A two-helix minibinder against a Pseudomonas PilZ domain-containing protein

The target was a PilZ domain-containing protein from Pseudomonas: MRQFLRHPSELPVELVERKHAFLPKLRLHNISLGGVACNSSKAFRRGTAVELHIPVLGEQARCAGVVAWCRKQADDYLVGITFLDEDSLFRARMVEQVCQIEQYRQQCEEQSGHALPVEEIAQEWVDQHAADFPRFP

The starting binder was a 64-residue minibinder: NSPSEEAIKRLQSLSKEYSEGLAEYIKILSKGRISEDDEEQMEELFEEAVEIGKEAHRVYRKLQ

This is the structural model for those sequences.
């Protein structure tokens, strides 16, 4: 079963429909590659081509995807995004890992009371999650 | 070494390269100001991470 990683709500996300995007054929079963779930003020229909952007990570933190599902919540929507080719999947994976490492670093600094070397935090985080590194269905 | 041991060593090396790329990306973000040269470097790091991930996936499939 594919899981959708919950994008942290503290990091703003922009979801924009890509009206002129080339859509890979869904019958190629790329939807099994995994996904990201993020909050949106707007609803999106399943199958909509979208671009996910996390501005605080820079202009390069952009990932092309397709809406897999959209659920109404109290004040907004939770949108599941899947990725239909390897380049988009690996790019999205790096984006989310940077988010997770940055959150981990902030938590460690909050607990220790001082800034921590980013190289050591990133290495520690990746070492702890190394088993996930080569896994793609 | 057996073929499986060589593949495992290859995956470990790829994981290390990947970790170093993530750390470098985060260091650039931590600067507070991102120059045009920094943005080019960040895009190169994305491209490198994509290629490392593809290679790791290919090697991993050989273990299956």
């Amino acid at each position: 079963m594919r899981q959708f990683l919950r994008h942290p709500s503290e990091l703003p996300v922009e979801l924009v429909e890509r009206k002129h995007a080339f859509l890979p054929k869904l019958r190629l079963h790329n939807i099994s590659l995994g996904g990201v779930a993020c909050n949106s003020s707007k609803a999106f229909r399943r199958g909509t081509a979208v671009e996910l952007h996390i501005p605080v990570l820079g202009e390069q933190a952009r990932c092309a995807g397709v809406v897999a599902w959209c659920r109404k919540q109290a004040d907004d929507y939770l949108v599941g995004i899947t990725f239909l080719d390897e380049d988009s999947l690996f790019r999205a994976r790096m984006v989310e890992q940077v988010c997770q490492i940055e959150q981990y670093r902030q938590q460690c600094e909050e607990q220790s009371g001082h800034a921590l070397p980013v190289e050591e935090i990133a290495q520690e985080w990746v070492d702890q999650h190394a088993a996930d590194f080569p896994r793609f269905p | 070494n057996s073929p499986s041991e060589e593949a495992i060593k290859r995956l470990q090396s790829l994981s290390k390269e990947y970790s170093e790329g993530l750390a470098e990306y985060i260091k650039i973000l931590s600067k507070g100001r991102i120059s045009e040269d920094d943005e080019e470097q960040m895009e190169e790091l994305f491209e490198e991470a994509v290629e490392i991930g593809k290679e790791a996936h290919r090697v991993y499939r050989k273990l299956q």

The site lay mainly on the target's C-terminal helices, where Phe90, Met94, Val98, Ile101, Val126 and Phe133 offered a hydrophobic surface bordered by Asp87, Arg91 and Glu119. The target's loop around Leu57 and its tail around Pro134 also met the binder's two helices. All structures and binding effects here were computed, and experiments would be needed to confirm them. Each design made replacements in the working design, the best binder up to that point, and was compared with it.

The first design changed Ser19 to Val, Tyr25 to Trp and Ser30 to Trp. Ser19 had rested on target Gln123 and Val126, and Ser30 had grazed target Arg105. Tyr25 had lain against target Met94 and Val98 and hydrogen-bonded to the backbone of target Leu57. The variant was predicted to bind worse and was dropped. It could not be placed reliably on the target. All three side chains grew, so crowding was plausible, but none could be singled out.

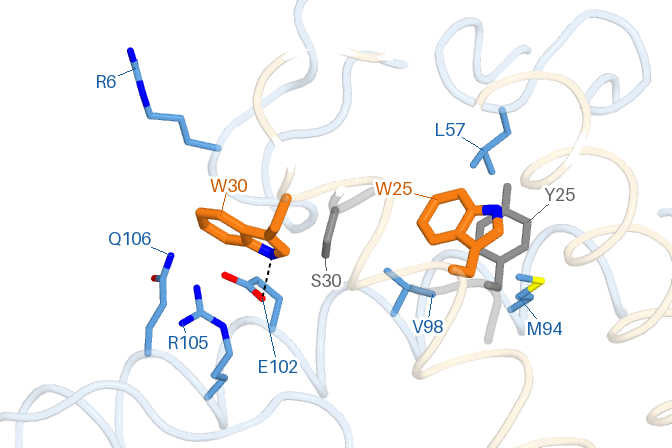
Tyr25 to Trp and Ser30 to Trp near target Leu57, Met94, Val98 and Arg105, with old side chains in gray, new ones in orange and target residues in blue. Here and below, any dashes link polar atoms that lie close in one sampled model; some don't hold up in repeat predictions, and the text doesn't count them.

Glu43 to Tyr was then paired with Leu45 to Met. Glu43 had formed a salt bridge with target Arg91, while Leu45 had no lasting contact. Carrying these replacements, the binder formed a weaker predicted interaction than the working design, and they were not kept. Tyr43 lay on target Gln60, and Met45 stayed clear of the target. Binder Tyr25 lost its backbone hydrogen bond, suggesting that the bulky new ring may have disturbed the fit along the target loop.

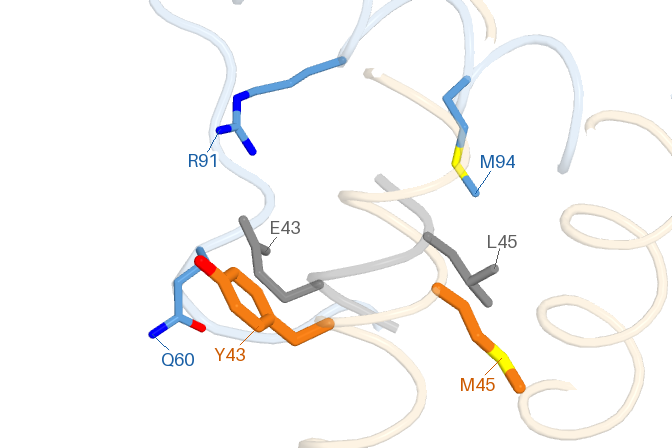
Glu43 to Tyr and Leu45 to Met, with target Gln60, Arg91 and Met94.

Lys54 to Ile altered a residue that had touched target Glu86 and Phe90 and paired with target Asp87. The variant was expected to bind less avidly than the working design, so Lys54 stayed. Ile54 still reached Glu86 and Phe90 but could not form the salt bridge. A short, branched side chain perhaps offered too little in return for the lost charge pair.

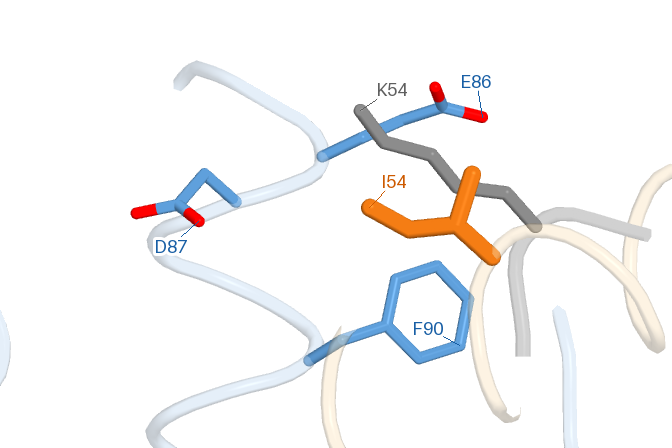
Lys54 to Ile beside target Glu86, Asp87 and Phe90.

Glu43 to Ala was tested alone, again at the partner of target Arg91. In the model it left the binder holding the target more tightly, and this became the working design. Ala43 sat against target Gln60, and binder Lys54 gained packing against target Asp87. The salt bridge from position 43 was evidently dispensable, perhaps because binder Glu47 paired with Arg91 in this design. Alanine also favors helices and may have fitted more easily beside the loop.

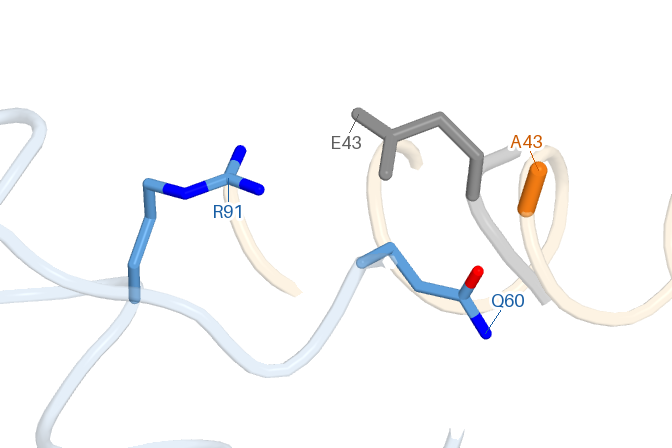
Glu43 to Ala, with target Gln60 and Arg91.

The next design combined Tyr25 to Trp with His57 to Phe. Tyr25 had touched target Leu57 and Met94 and hydrogen-bonded to the Leu57 backbone. His57 had met target Phe90 and hydrogen-bonded to the backbone of target Phe136. The pair greatly weakened predicted binding and was discarded. No dependable bound arrangement emerged. Phenylalanine cannot make histidine's hydrogen bond, and tryptophan puts its donor in a different place from tyrosine, so either or both may have upset a backbone contact.

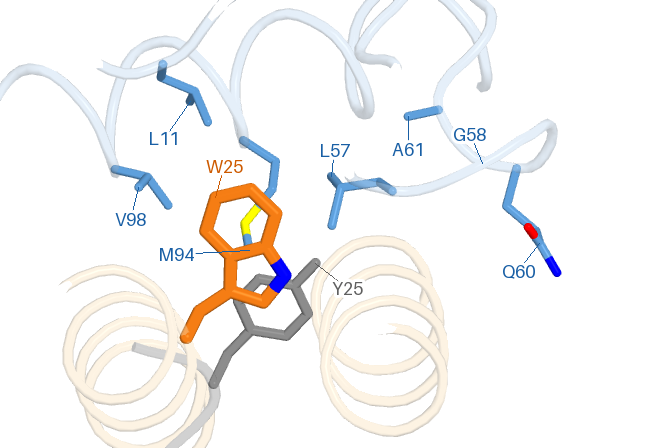
Tyr25 to Trp among target Leu57, Gln60, Met94 and Val98.

Ser15 to Asp, Phe46 to Tyr and Gly53 to Tyr came together. Ser15 had touched target Phe133, and Gly53 had brushed target Phe90. Phe46 had nestled among target Gln60, Ala61, Arg91, Met94 and Val95. This variant bound far worse by computation and was set aside. Its position on the target was too uncertain to read contacts from. A charge near an aromatic ring, a hydroxyl in a largely nonpolar pocket and a large ring in glycine's place were all possible causes.

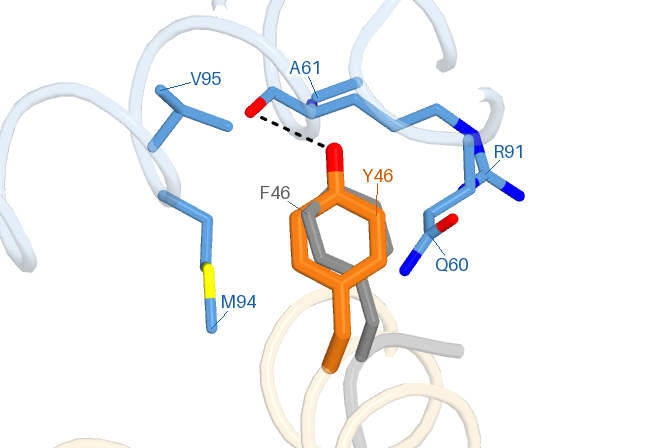
Phe46 to Tyr, with target Gln60, Ala61, Arg91, Met94 and Val95.

Tyr60 to Trp enlarged a ring that had lain on target Pro134 and Arg135. With it, the binder's modelled interaction roughly matched that of the working design, which was retained. Trp60 touched the same residues, so the extra ring surface apparently found little more to cover.

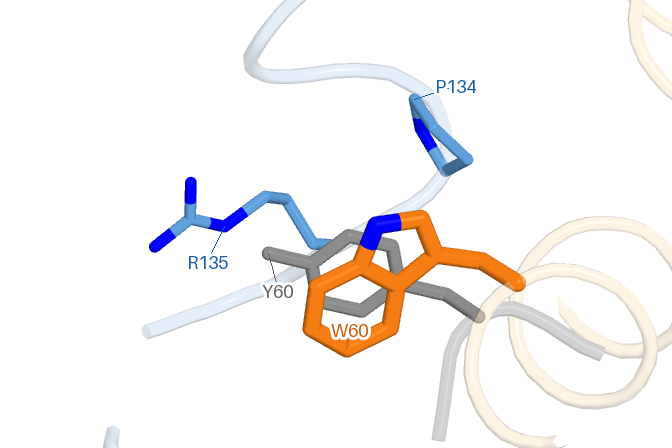
Tyr60 to Trp beside target Pro134 and Arg135.

Tyr18 to Phe removed the hydroxyl from a residue that had hydrogen-bonded to target Gln97 and leaned on both Gln97 and target Phe133. The variant was predicted to bind far less avidly than the working design and was not adopted. Phe18 kept that packing and added target Met94 and Phe136, but the hydrogen bond was gone. In this setting, added nonpolar contact seemed unable to compensate.

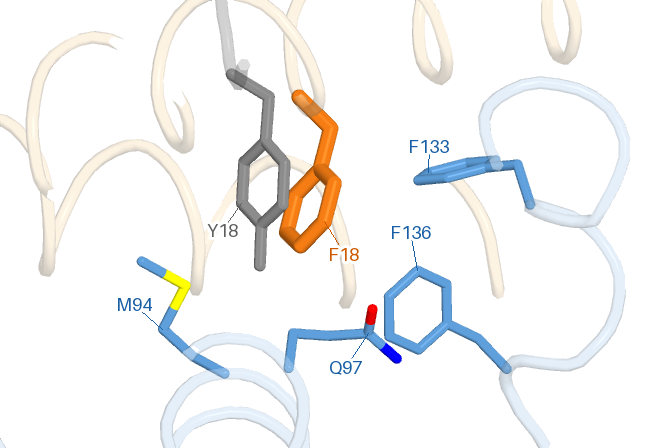
Tyr18 to Phe, with target Met94, Gln97, Phe133 and Phe136.

Tyr25 to Leu and Ile26 to Val shortened two neighbors. Tyr25 had bridged target Leu57 and Met94, with its hydrogen bond to the Leu57 backbone, and Ile26 had covered target Val98, Ile101 and Val118. The calculations had the binder holding less tightly, and neither replacement was kept. Leu25 reached only target Val98, while Val26 retained the old partners and added target Glu102. Losing the tyrosine's reach to the loop was the likelier cause, although the two effects were not separated.

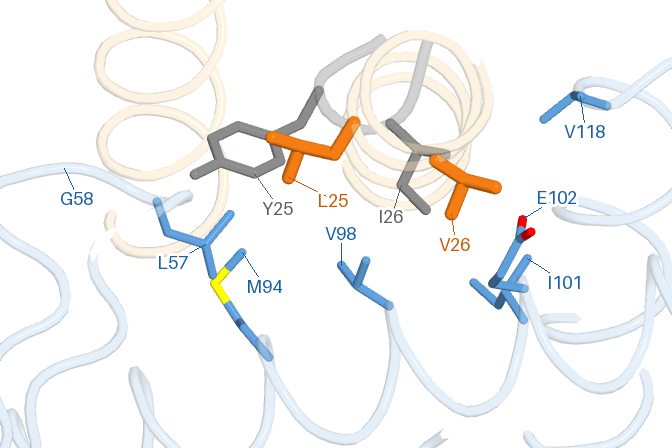
Tyr25 to Leu and Ile26 to Val, with target Leu57, Met94, Val98, Ile101 and Val118.

Ser19 to Gly was combined with Glu47 to Asp. Ser19 had rested on target Val126, and Glu47 had formed a salt bridge with target Arg91. Together they strengthened predicted binding, and both entered the working design. Gly19 only skimmed target Ala122, Gln123 and Val126. Asp47 preserved the salt bridge and also met target Gln60, while binder Tyr25 regained target Val98. Smaller side chains may have let the helices settle closer, though the gain belonged to the pair.

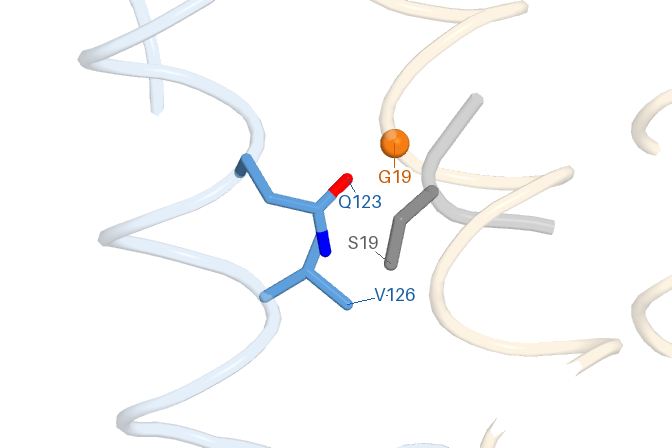
Ser19 to Gly beside target Gln123 and Val126.

Ala23 to Gly and Met42 to Tyr followed. Ala23 had sat against target Val118 and Glu119, and Met42 had lightly touched target Leu57 and Gly58. The variant was computed to bind much worse and was dropped. Gly23 made only glancing contact, Tyr42 pressed on target Gly58 and Gln60, and binder Asp47 lost Gln60. A second glycine near Gly19 could have loosened the helix, or the new ring could have crowded the loop.

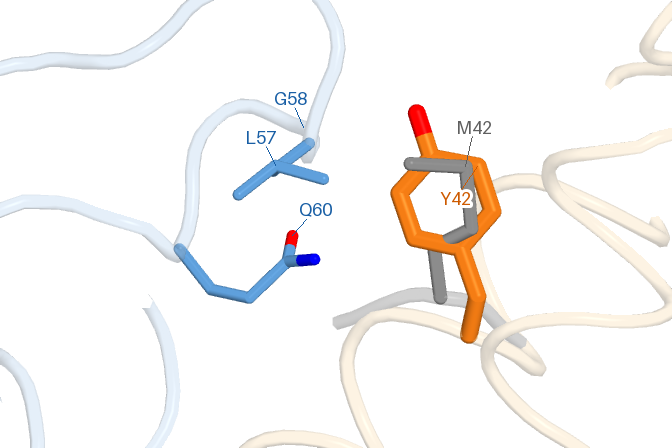
Met42 to Tyr, with target Leu57, Gly58 and Gln60.

Tyr18 to Phe was repeated in the updated working design, where Tyr18 still hydrogen-bonded to target Gln97 and touched target Phe133. The resulting interaction was predicted to be far weaker than that of the working design, so tyrosine remained. Phe18 lay on target Met94, Gln97 and Phe133, while binder Tyr25 lost Met94. The hydroxyl may have helped hold this version of the interface in register.

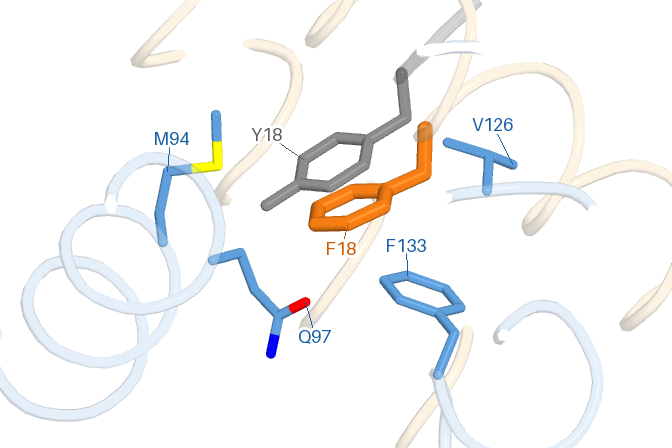
Tyr18 to Phe, with target Met94, Gln97, Val126 and Phe133.

Ser15 to Thr added a methyl group to a residue in faint contact with target Gln123, Val126 and Phe133. The variant was expected to bind about as well as the working design and was not carried forward. Thr15 made firmer contact with Val126, apparently too small an addition to matter alone.

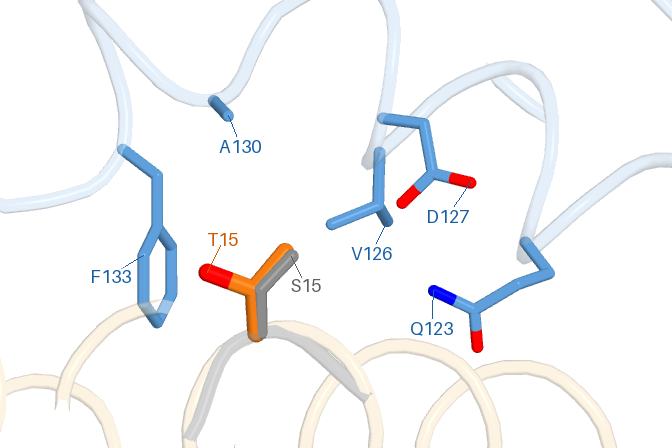
Ser15 to Thr near target Gln123, Val126, Ala130 and Phe133.

Val50 to Arg was paired with Ala56 to Val. Val50 had lain against target Phe90 and Arg91, and Ala56 against target Phe133 and Pro134. In the model these left the binder holding far less tightly, and both were discarded. Arg50 kept Phe90 and gained a salt bridge to target Asp87 but lost Arg91. Val56 kept the alanine's partners, and binder Tyr25 lost its backbone hydrogen bond. A long positive side chain near Arg91, or extra bulk at position 56, may have shifted the binder.

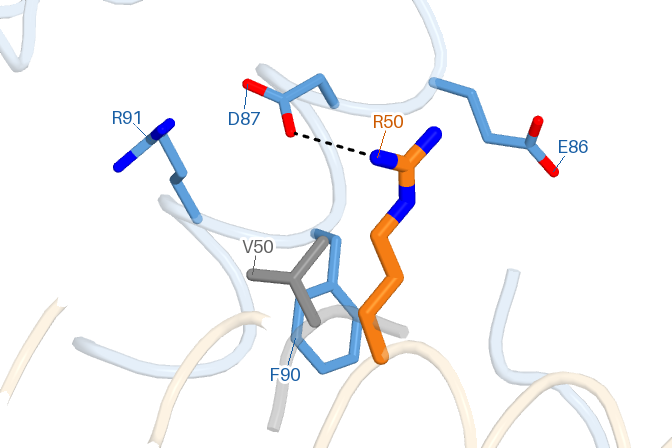
Val50 to Arg, with target Glu86, Asp87, Phe90 and Arg91.

Another design combined Ser15 to Thr, Ala23 to Val and Lys54 to Met. Ser15 had grazed target Gln123, Val126 and Phe133, and Ala23 had touched target Val118 and Glu119. Lys54 had rested on target Phe90 and paired with target Asp87. The combination strengthened predicted binding and became the working design.

Thr15 now met target Ala130 and Phe133, Val23 met target Ala122, Gln123 and Val126, and Met54 lay along target Glu86 and Phe90. Better nonpolar packing probably outweighed the lost salt bridge, and flexible methionine may have suited position 54 better than isoleucine had. Thr15 alone had been neutral, which pointed to the other replacements or to the combination.

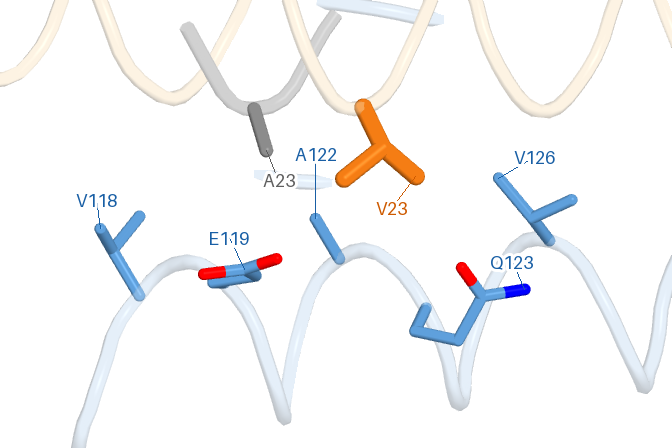
Ala23 to Val, with target Val118, Glu119, Ala122, Gln123 and Val126.

Tyr60 to Trp was revisited, with Tyr60 still lying on target Pro134 and Arg135. The variant was predicted to bind about equally and was not taken up. Trp60 kept Arg135 and traded Pro134 for target Phe136, while binder His57 lost its hydrogen bond to the Phe136 backbone. Gains and losses along the tail seemed to cancel.

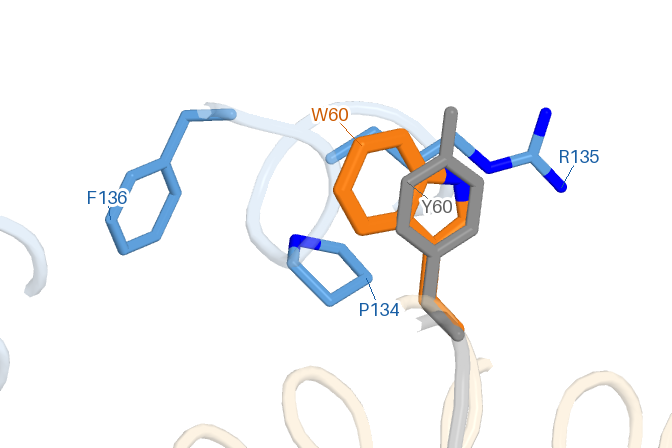
Tyr60 to Trp beside target Pro134, Arg135 and Phe136.

Tyr18 to Phe was also tried in this working design, where the tyrosine hydrogen-bonded to target Gln97 and touched target Phe133. Carrying it, the binder formed a modelled interaction about equal to that of the working design, which stayed unchanged. Phe18 lay on target Met94 and Phe133 and no longer touched Gln97. The newer packing may have made the hydrogen bond less necessary, but the contacts did not clearly explain the difference from the earlier large losses.

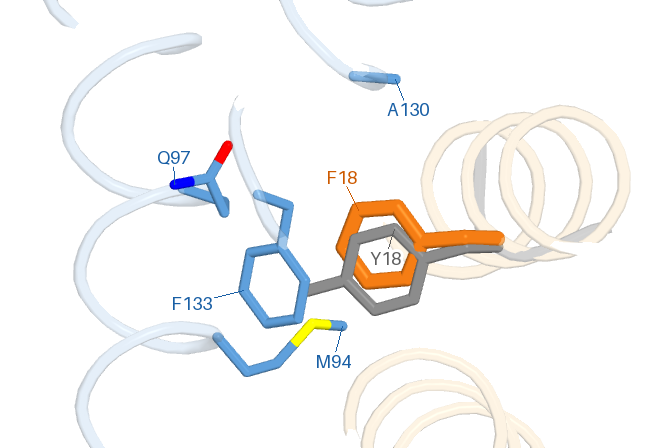
Tyr18 to Phe, with target Met94, Gln97, Ala130 and Phe133.

The best design overall carried Ser15 to Thr, Ser19 to Gly, Ala23 to Val, Glu43 to Ala, Glu47 to Asp and Lys54 to Met. It was predicted to bind far better than the start, with a confidently modelled interface. Its sequence was: NSPSEEAIKRLQSLTKEYGEGLVEYIKILSKGRISEDDEEQMAELFDEAVEIGMEAHRVYRKLQ

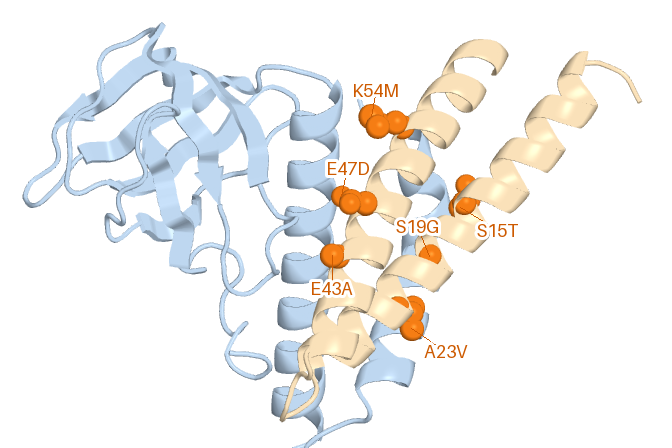
The whole final complex, with the target in pale blue, the binder in pale orange and side chains that differ from the start as orange spheres.

The predictions favored a binder that covered target Phe90, Met94, Val98 and Ile101 with nonpolar side chains, supplied by binder Leu22, Ile26, Phe46 and Val50. Binder Tyr25 and His57 added hydrogen bonds to the target backbone, and every design replacing either fared worse, though always with other replacements present. Tyrosine was the safer choice at binder position 18, facing target Gln97, since phenylalanine matched it in only one of three settings. Either tyrosine or tryptophan served at position 60.

Around that core, the predictions favored modest side chains at binder positions 15, 19, 23 and 43, a short acid at 47 facing target Arg91, and methionine at 54 over target Phe90, with only Ala43 shown to help alone. They argued against isoleucine at 54 and against combinations that put large rings at 42 or 43, glycine at 23 or arginine at 50. A salt bridge gained or lost was by itself a poor guide to predicted binding.